The starting design was a 116-residue nanobody modelled against a DNA-binding helix-turn-helix protein from Ruminococcus.

Target sequence: MTDKYKYPNIEAERVRHNMSQDDLSKKLGTGRKTYYNWLDTGNIPVPALMSLAEMFDCSVDYLLGKTRNPAPYPKV

Starting nanobody, numbered sequentially rather than by an antibody scheme: QVQLQESGGGLVQPGGSLRLSCAASGDTDSIILLGWYRQSPGKQRELVATINSNDVPLHVYSVKGRFTISRENAKNAWYLQMNSLKPEDTGVYYCHAYTDDERHSWGQGTQVTVSS

Modelled complex:
Amino acid sequence: MTDKYKYPNIEAERVRHNMSQDDLSKKLGTGRKTYYNWLDTGNIPVPALMSLAEMFDCSVDYLLGKTRNPAPYPKV
Amino acid sequence: QVQLQESGGGLVQPGGSLRLSCAASGDTDSIILLGWYRQSPGKQRELVATINSNDVPLHVYSVKGRFTISRENAKNAWYLQMNSLKPEDTGVYYCHAYTDDERHSWGQGTQVTVSS
Repeated sequence: MTDKYKYPNIEAERVRHNMSQDDLSKKLGTGRKTYYNWLDTGNIPVPALMSLAEMFDCSVDYLLGKTRNPAPYPKV
Repeated sequence: QVQLQESGGGLVQPGGSLRLSCAASGDTDSIILLGWYRQSPGKQRELVATINSNDVPLHVYSVKGRFTISRENAKNAWYLQMNSLKPEDTGVYYCHAYTDDERHSWGQGTQVTVSS
């Protein structure tokens, strides 16, 4: 198995939005090492997931790899 | 590591079509994002389209509806179908892969020229 990251869709979205890991980490209010540890361990804080979903205009389930559909959920 | 080779570029009239192909070799299982970028004369290289390992495409606005990215399940090839080509689509097209070891791989580029 060659999948190094717990959440490869997060890295895919980062790269296709032309952001470095350092840039994204700063927007999430953290450092690059902490961001990498989230991807490596899977222990990403809920506020960070919510920020990523808003930033990439997609659902949390897509970022976690639970669906292939990136569409955000309907808003209340 | 992966190695990439583009093909399918050429000269075409406005409104025409081209299909670009990227062949990948090496550790293709490590690829988490595949894509196409282009560089027009005097401009920076820009994203055209991507597709991830979950088969989710993204096309930039300027090509949406005209270009379609697709890939093989084994991630050893991906394609850019370019329809309704315009002169502003002229440039060098590069295939791109991002792997789970934080590496970017690029092809050598293929020229696409859209001119009457």

The binder's CDR1 rested on the target helix spanning Pro8 to Arg16. CDR2 met target Asn9, Arg16, Tyr62, Arg68 and Pro70, while CDR3 reached Lys4, Tyr5, Glu11, Arg14, Val15, Gln21 and Arg32. All structures and binding outcomes described here were computed, not measured. Each mutant was built from, and compared with, the incumbent, the best design up to that point.

## Mutant 1: Y98N

Y98N versus the incumbent gave a large predicted advantage to the incumbent. In CDR3, Tyr98 had hydrogen-bonded to target Glu11 and Arg14 while lying against Val15. The mutant could not be placed reliably, but asparagine is probably too short to reach those partners and has no ring to cover the valine.

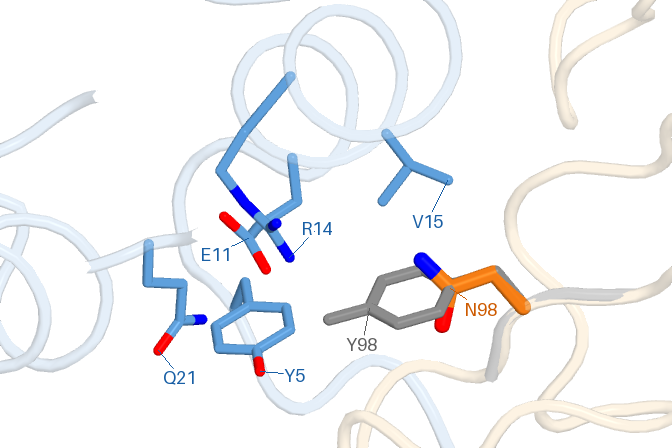
Y98N overlaid on the earlier pose near target Glu11, Arg14 and Val15, with the old side chain gray, the new one orange and target residues blue. Each close-up shows one of several predicted models, with close polar atoms joined by dashes; the discussion ignores those that don't recur across predictions.

## Mutant 2: N52L

With N52L, predicted binding was diminished. Asn52 in CDR2 had formed a hydrogen bond with target Tyr62. Leucine is similar in size but cannot make that bond, a plausible cause, although the mutant's pose was uncertain.

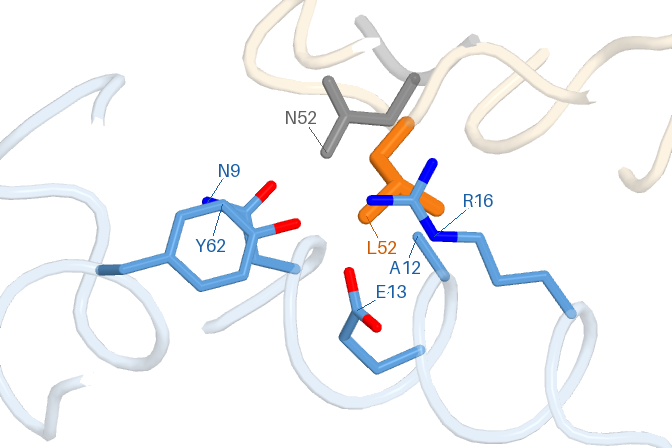
N52L overlaid on the earlier pose near target Asn9, Arg16 and Tyr62.

## Mutant 3: P57K

The binder carrying P57K was predicted to underperform the incumbent. Pro57 in CDR2 had only grazed target Arg16, and no dependable pose emerged for the mutant, so contacts offered little explanation. Lost proline rigidity or a positive charge near the arginine may have mattered.

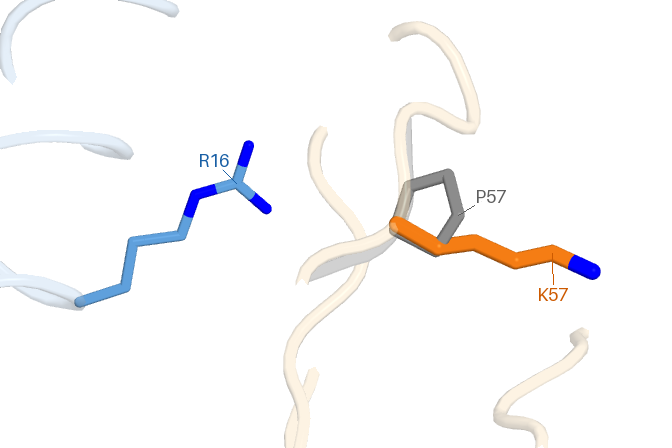
P57K overlaid on the earlier pose beside target Arg16.

## Mutant 4: L33N, I51F, Y98W

Set against L33N, I51F and Y98W together, the incumbent held the predicted advantage. Leu33 in CDR1 had nestled against target Ala12, Val15 and Arg16, a largely nonpolar surface that should suit asparagine less well. Ile51 in CDR2 had only brushed Arg16, and tryptophan lacked the hydroxyl of Tyr98. The pose was unresolved, and no single swap could be blamed.

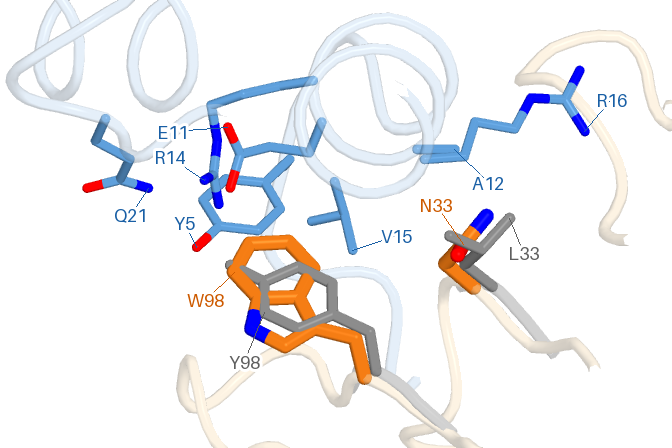
Y98W and L33N overlaid on the earlier pose near target Glu11, Ala12, Arg14, Val15 and Arg16.

## Mutant 5: I32T, L58T, Y98F

In the presence of I32T, L58T and Y98F, computed binding fell sharply. Binder Ile32 had leaned on target Pro8, and Leu58 on Arg16. The threonines offered less nonpolar surface, while phenylalanine kept the ring of Tyr98 without its hydrogen-bonding group. Any of these could have contributed, and the mutant had no trustworthy pose.

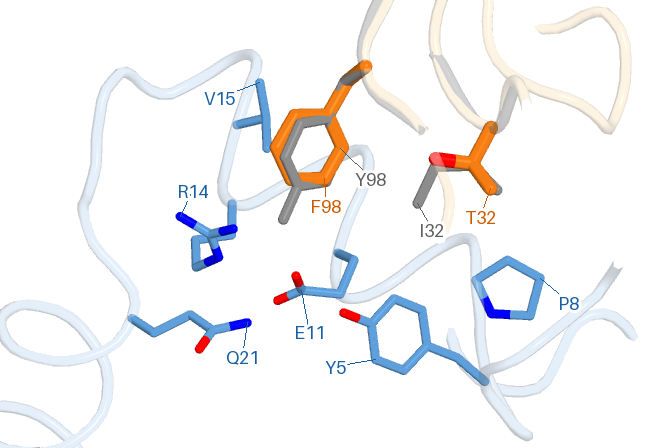
Y98F and I32T overlaid on the earlier pose near target Pro8, Glu11, Arg14 and Val15.

## Mutant 6: D100S

The D100S mutant outperformed the incumbent by a wide predicted margin and took its place. Asp100 in CDR3 had lain against target Lys4 and hydrogen-bonded to its backbone, whereas Ser100 merely skimmed Pro8.

The binder also shifted. Ile32 gained contact with target Ala12, framework Leu47 met Arg16, and Asn52 bonded to Glu13. Binder Asn54 and Tyr98 lost their bonds to Asn9 and Glu11, respectively, and Val56 left Pro70. Serine's own contact hardly explained the gain, so shedding the charge may have allowed a better overall fit.

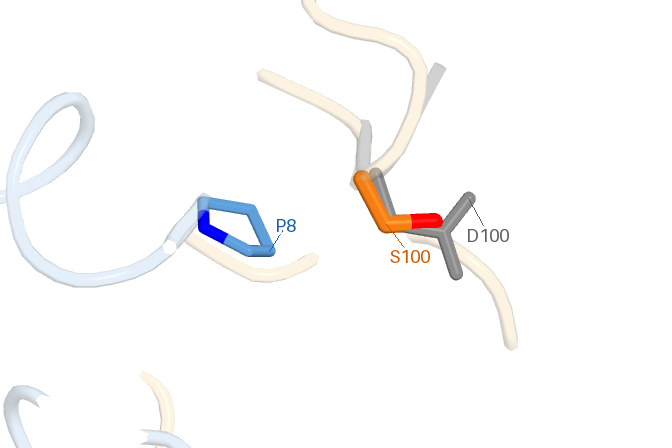
D100S beside target Pro8, with the old binder overlaid on the new pose.

## Mutant 7: T28V, D29S, T50D

Comparing T28V, D29S and T50D with the incumbent, the prediction favored the incumbent. In CDR2, Asp50 replaced threonine's hydrogen bond to target Arg16 with a salt bridge. In CDR1, two previously unengaged positions reached the target: Val28 grazed Met1, and Ser29 made a backbone-to-backbone bond with Thr2.

The pose moved, adding contacts for binder Asn54 and Val56 but pulling Leu47 off Arg16 and Asn52 off Glu13 and Arg16. The salt bridge apparently did not repay these losses, though the swaps could not be judged separately.

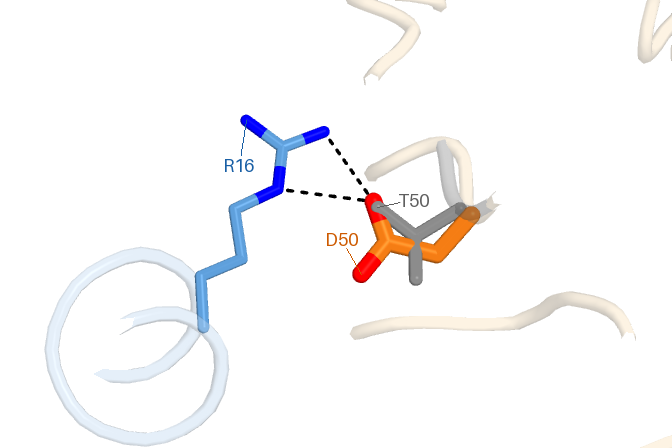
T50D beside target Arg16, with the old binder overlaid on the new pose.

## Mutant 8: N52T

With N52T, binding appeared weaker in the prediction. Asn52 had by now been bonding to target Glu13 and Tyr62, but Thr52 only brushed Ala12, Arg16 and Tyr62. As the binder shifted, Tyr98 regained target Glu11, while Leu47 lost Arg16. Together with N52L, this suggested that the site needed both the polarity and the reach of an amide.

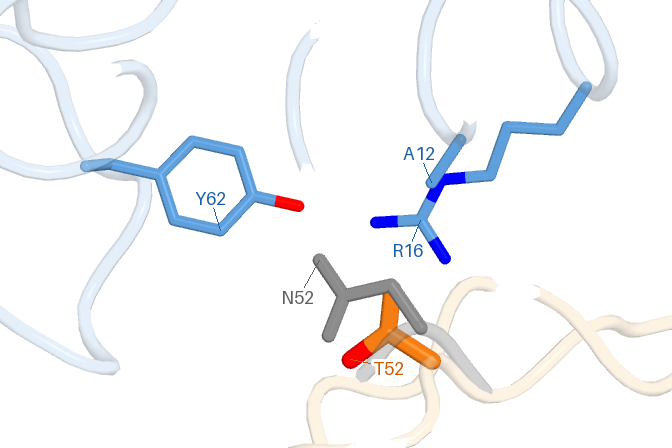
N52T near target Ala12, Arg16 and Tyr62, with the old binder overlaid on the new pose.

## Mutant 9: E102W

The binder bearing E102W fell short of the incumbent in predicted binding. Glu102 in CDR3 had rested on target Lys4 and Tyr5, bonding to the latter's backbone. Tryptophan kept these contacts and spread onto Lys6, Tyr7, Pro8 and Glu11. Elsewhere, binder Asn54 gained contacts, but Asn52 lost its bonds to Glu13 and Tyr62. The broader local footprint may have come at the expense of that CDR2 anchor.

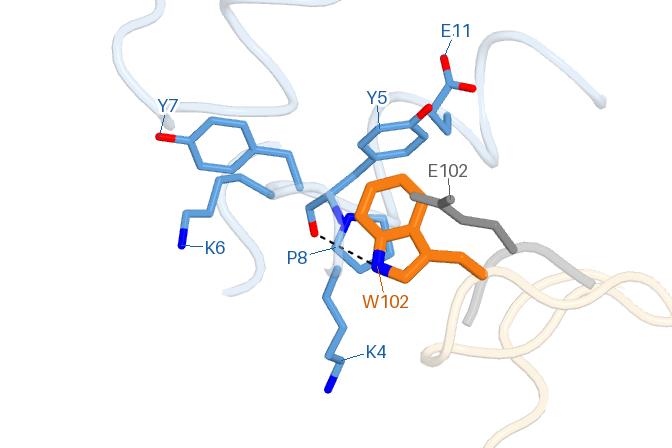
E102W beside target residues Lys4 to Pro8 and Glu11.

## Mutant 10: T28V, D29S, L58N

T28V, D29S and L58N versus the incumbent gave the predicted advantage to the mutant, which became the new incumbent with all three swaps. Leu58 in CDR2 had lain against target Arg16 and His17. Asn58 stayed on Arg16 and added a hydrogen bond, as suits an amide beside a guanidinium group. Binder positions 28 and 29 made no lasting contact before or after.

In the shifted pose, Ile32 gained target Tyr5 and Glu11, Asn52 traded its Glu13 bond for one to Asn9, and Thr50 lost its bond to Arg16. Asn58 was a plausible source of the gain, but it was never tested alone.

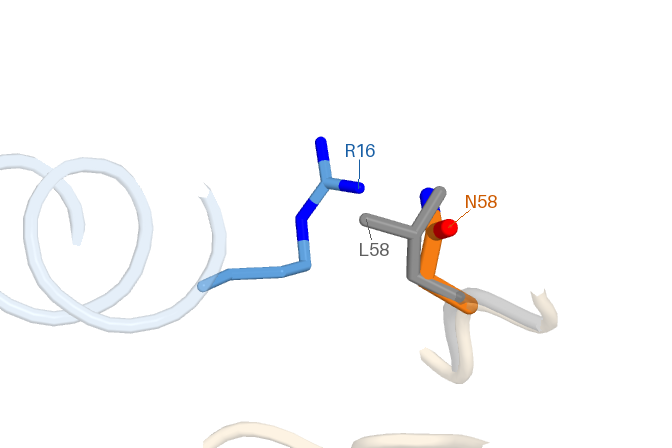
L58N beside target Arg16, with the old binder overlaid on the new pose.

## Mutant 11: S100Y

In the presence of S100Y, predicted binding was essentially unaffected, and serine was retained. Ser100 now sat against target Tyr5 and bonded to it through its own backbone. Tyrosine preserved this and added contact with Lys4 and Pro8. The tie suggested that small size was not what had made serine preferable to aspartate, since a large neutral residue served about as well.

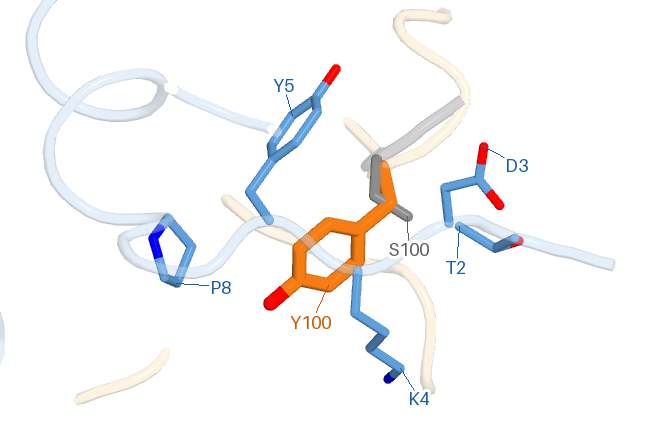
S100Y near target Lys4, Tyr5 and Pro8.

## Mutant 12: S53M

The S53M mutant was predicted to bind less well than the incumbent. Ser53 in CDR2 had lightly touched target Pro8 and Asn9, while methionine found no stable partner. Binder Ile32 lost Glu11, and Asp55 lost its backbone bond to Arg68, hinting that the longer side chain unsettled the surrounding loops.

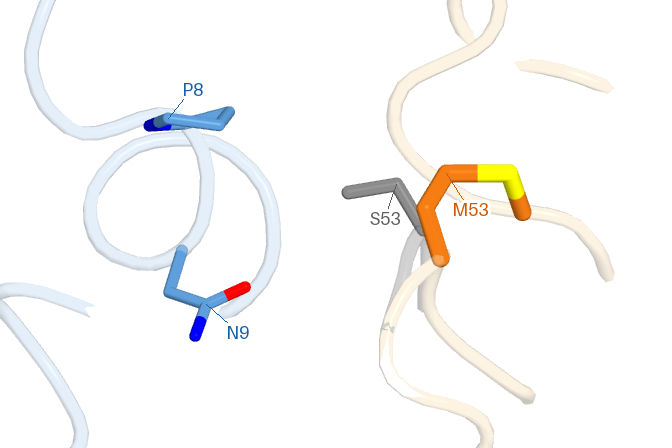
S53M near target Pro8 and Asn9.

## Mutant 13: L33I, N58D, Y98N

Against L33I, N58D and Y98N combined, the incumbent had a large predicted advantage. The swaps reshaped the side chain covering target Ala12, Val15 and Arg16, put an acid where an amide had bonded to Arg16, and removed the tyrosine serving Glu11 and Arg14. No reliable pose was found. Y98N alone had already been very costly, so little could be concluded about its companions.

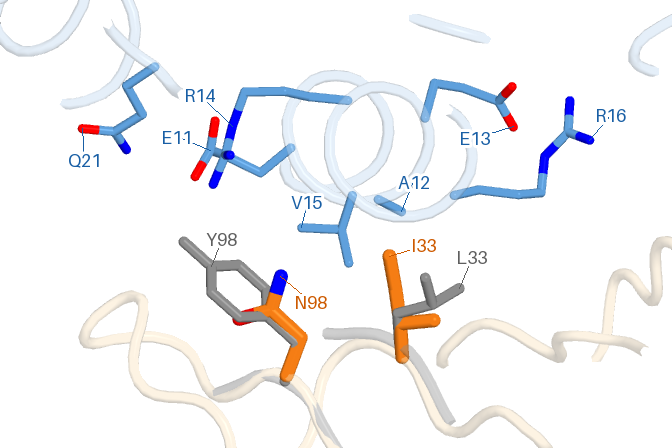
Y98N and L33I overlaid on the earlier pose near target Glu11, Ala12, Arg14, Val15 and Arg16.

## Mutant 14: N54Y

With N54Y, computed binding was about unchanged, and the swap was not kept. Asn54 in CDR2 had bonded to target Arg68 through its backbone. Tyrosine maintained that bond and laid its ring against Asn9 and Gly65. As at position 100, a backbone-mediated contact seemed to leave some freedom in the side chain.

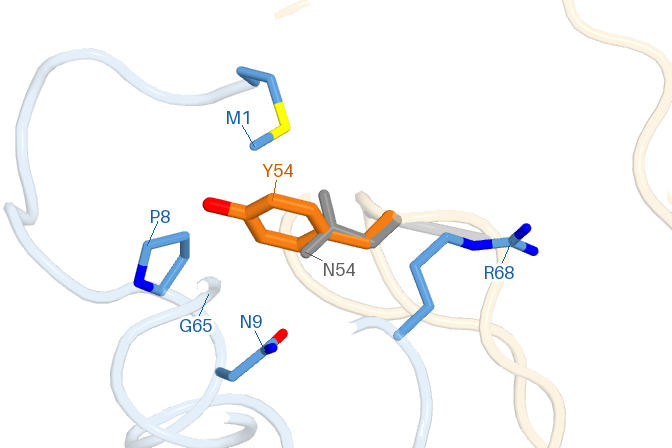
N54Y near target Asn9, Gly65 and Arg68.

## Mutant 15: Y98L

The binder carrying Y98L trailed the incumbent badly in predicted binding. Tyr98 had been bonding to target Glu11 and Arg14 and resting on Glu11 and Val15, whereas the mutant could not be docked with confidence. Neither nonpolar leucine nor polar asparagine had replaced it, suggesting a need for both ring and hydroxyl.

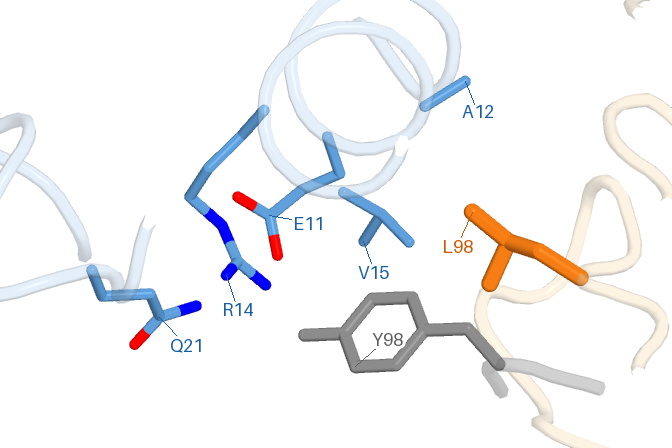
Y98L near target Glu11, Arg14 and Val15.

## Mutant 16: L33D, V56M, S100A

L33D, V56M and S100A versus the incumbent came out strongly in the incumbent's favor in the prediction. Aspartate brought charge to the patch Leu33 had covered. Methionine lengthened the CDR2 residue fitted against target Tyr62, Arg68 and Pro70, and alanine removed the hydroxyl of Ser100 beside Tyr5. Burying a charge was a plausible cost, but without a settled pose or separate tests the cause remained open.

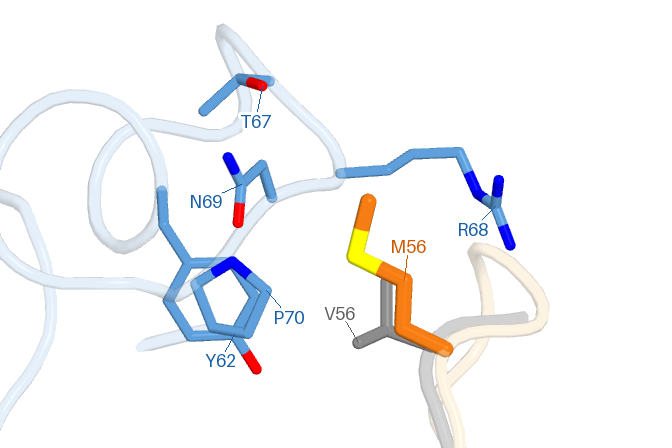
V56M overlaid on the earlier pose near target Tyr62, Arg68 and Pro70.

## The final design

The best design was mutant 10, carrying T28V, D29S, L58N and D100S. It was predicted to bind far better than the start, with moderate confidence in its modelled interface.

Final sequence: QVQLQESGGGLVQPGGSLRLSCAASGDVSSIILLGWYRQSPGKQRELVATINSNDVPNHVYSVKGRFTISRENAKNAWYLQMNSLKPEDTGVYYCHAYTSDERHSWGQGTQVTVSS

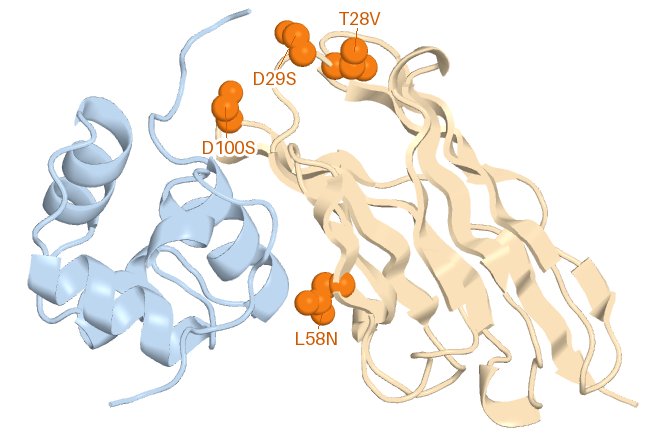
The final complex, with the target pale blue, the binder pale orange and side chains that differ from the start as orange spheres.

## What the target wanted

The predictions favored a binder built around the target's Pro8 to Arg16 helix. Binder Tyr98 was the clearest requirement, covering Val15 while bonding to Glu11 and Arg14. Nonpolar Ile32 and Leu33 covered the helix alongside it, and Val56 met Tyr62, Arg68 and Pro70, although these three were changed only in combinations.

In CDR2, the predictions preferred asparagine at 52 to bond with target Tyr62, serine at 53 and proline at 57. They also supported, less directly, asparagine at 58 against Arg16. In CDR3, they favored a neutral residue at 100 and glutamate over tryptophan at 102, both beside target Tyr5. Tyrosine was tolerated at 54 and 100 without benefit.

The changes to avoid, on these predictions, were replacing Tyr98 or Asn52, restoring aspartate at 100, and adding bulk at 53 or 102. Extra contacts, even a salt bridge, did not improve predicted binding when existing ones were lost in exchange.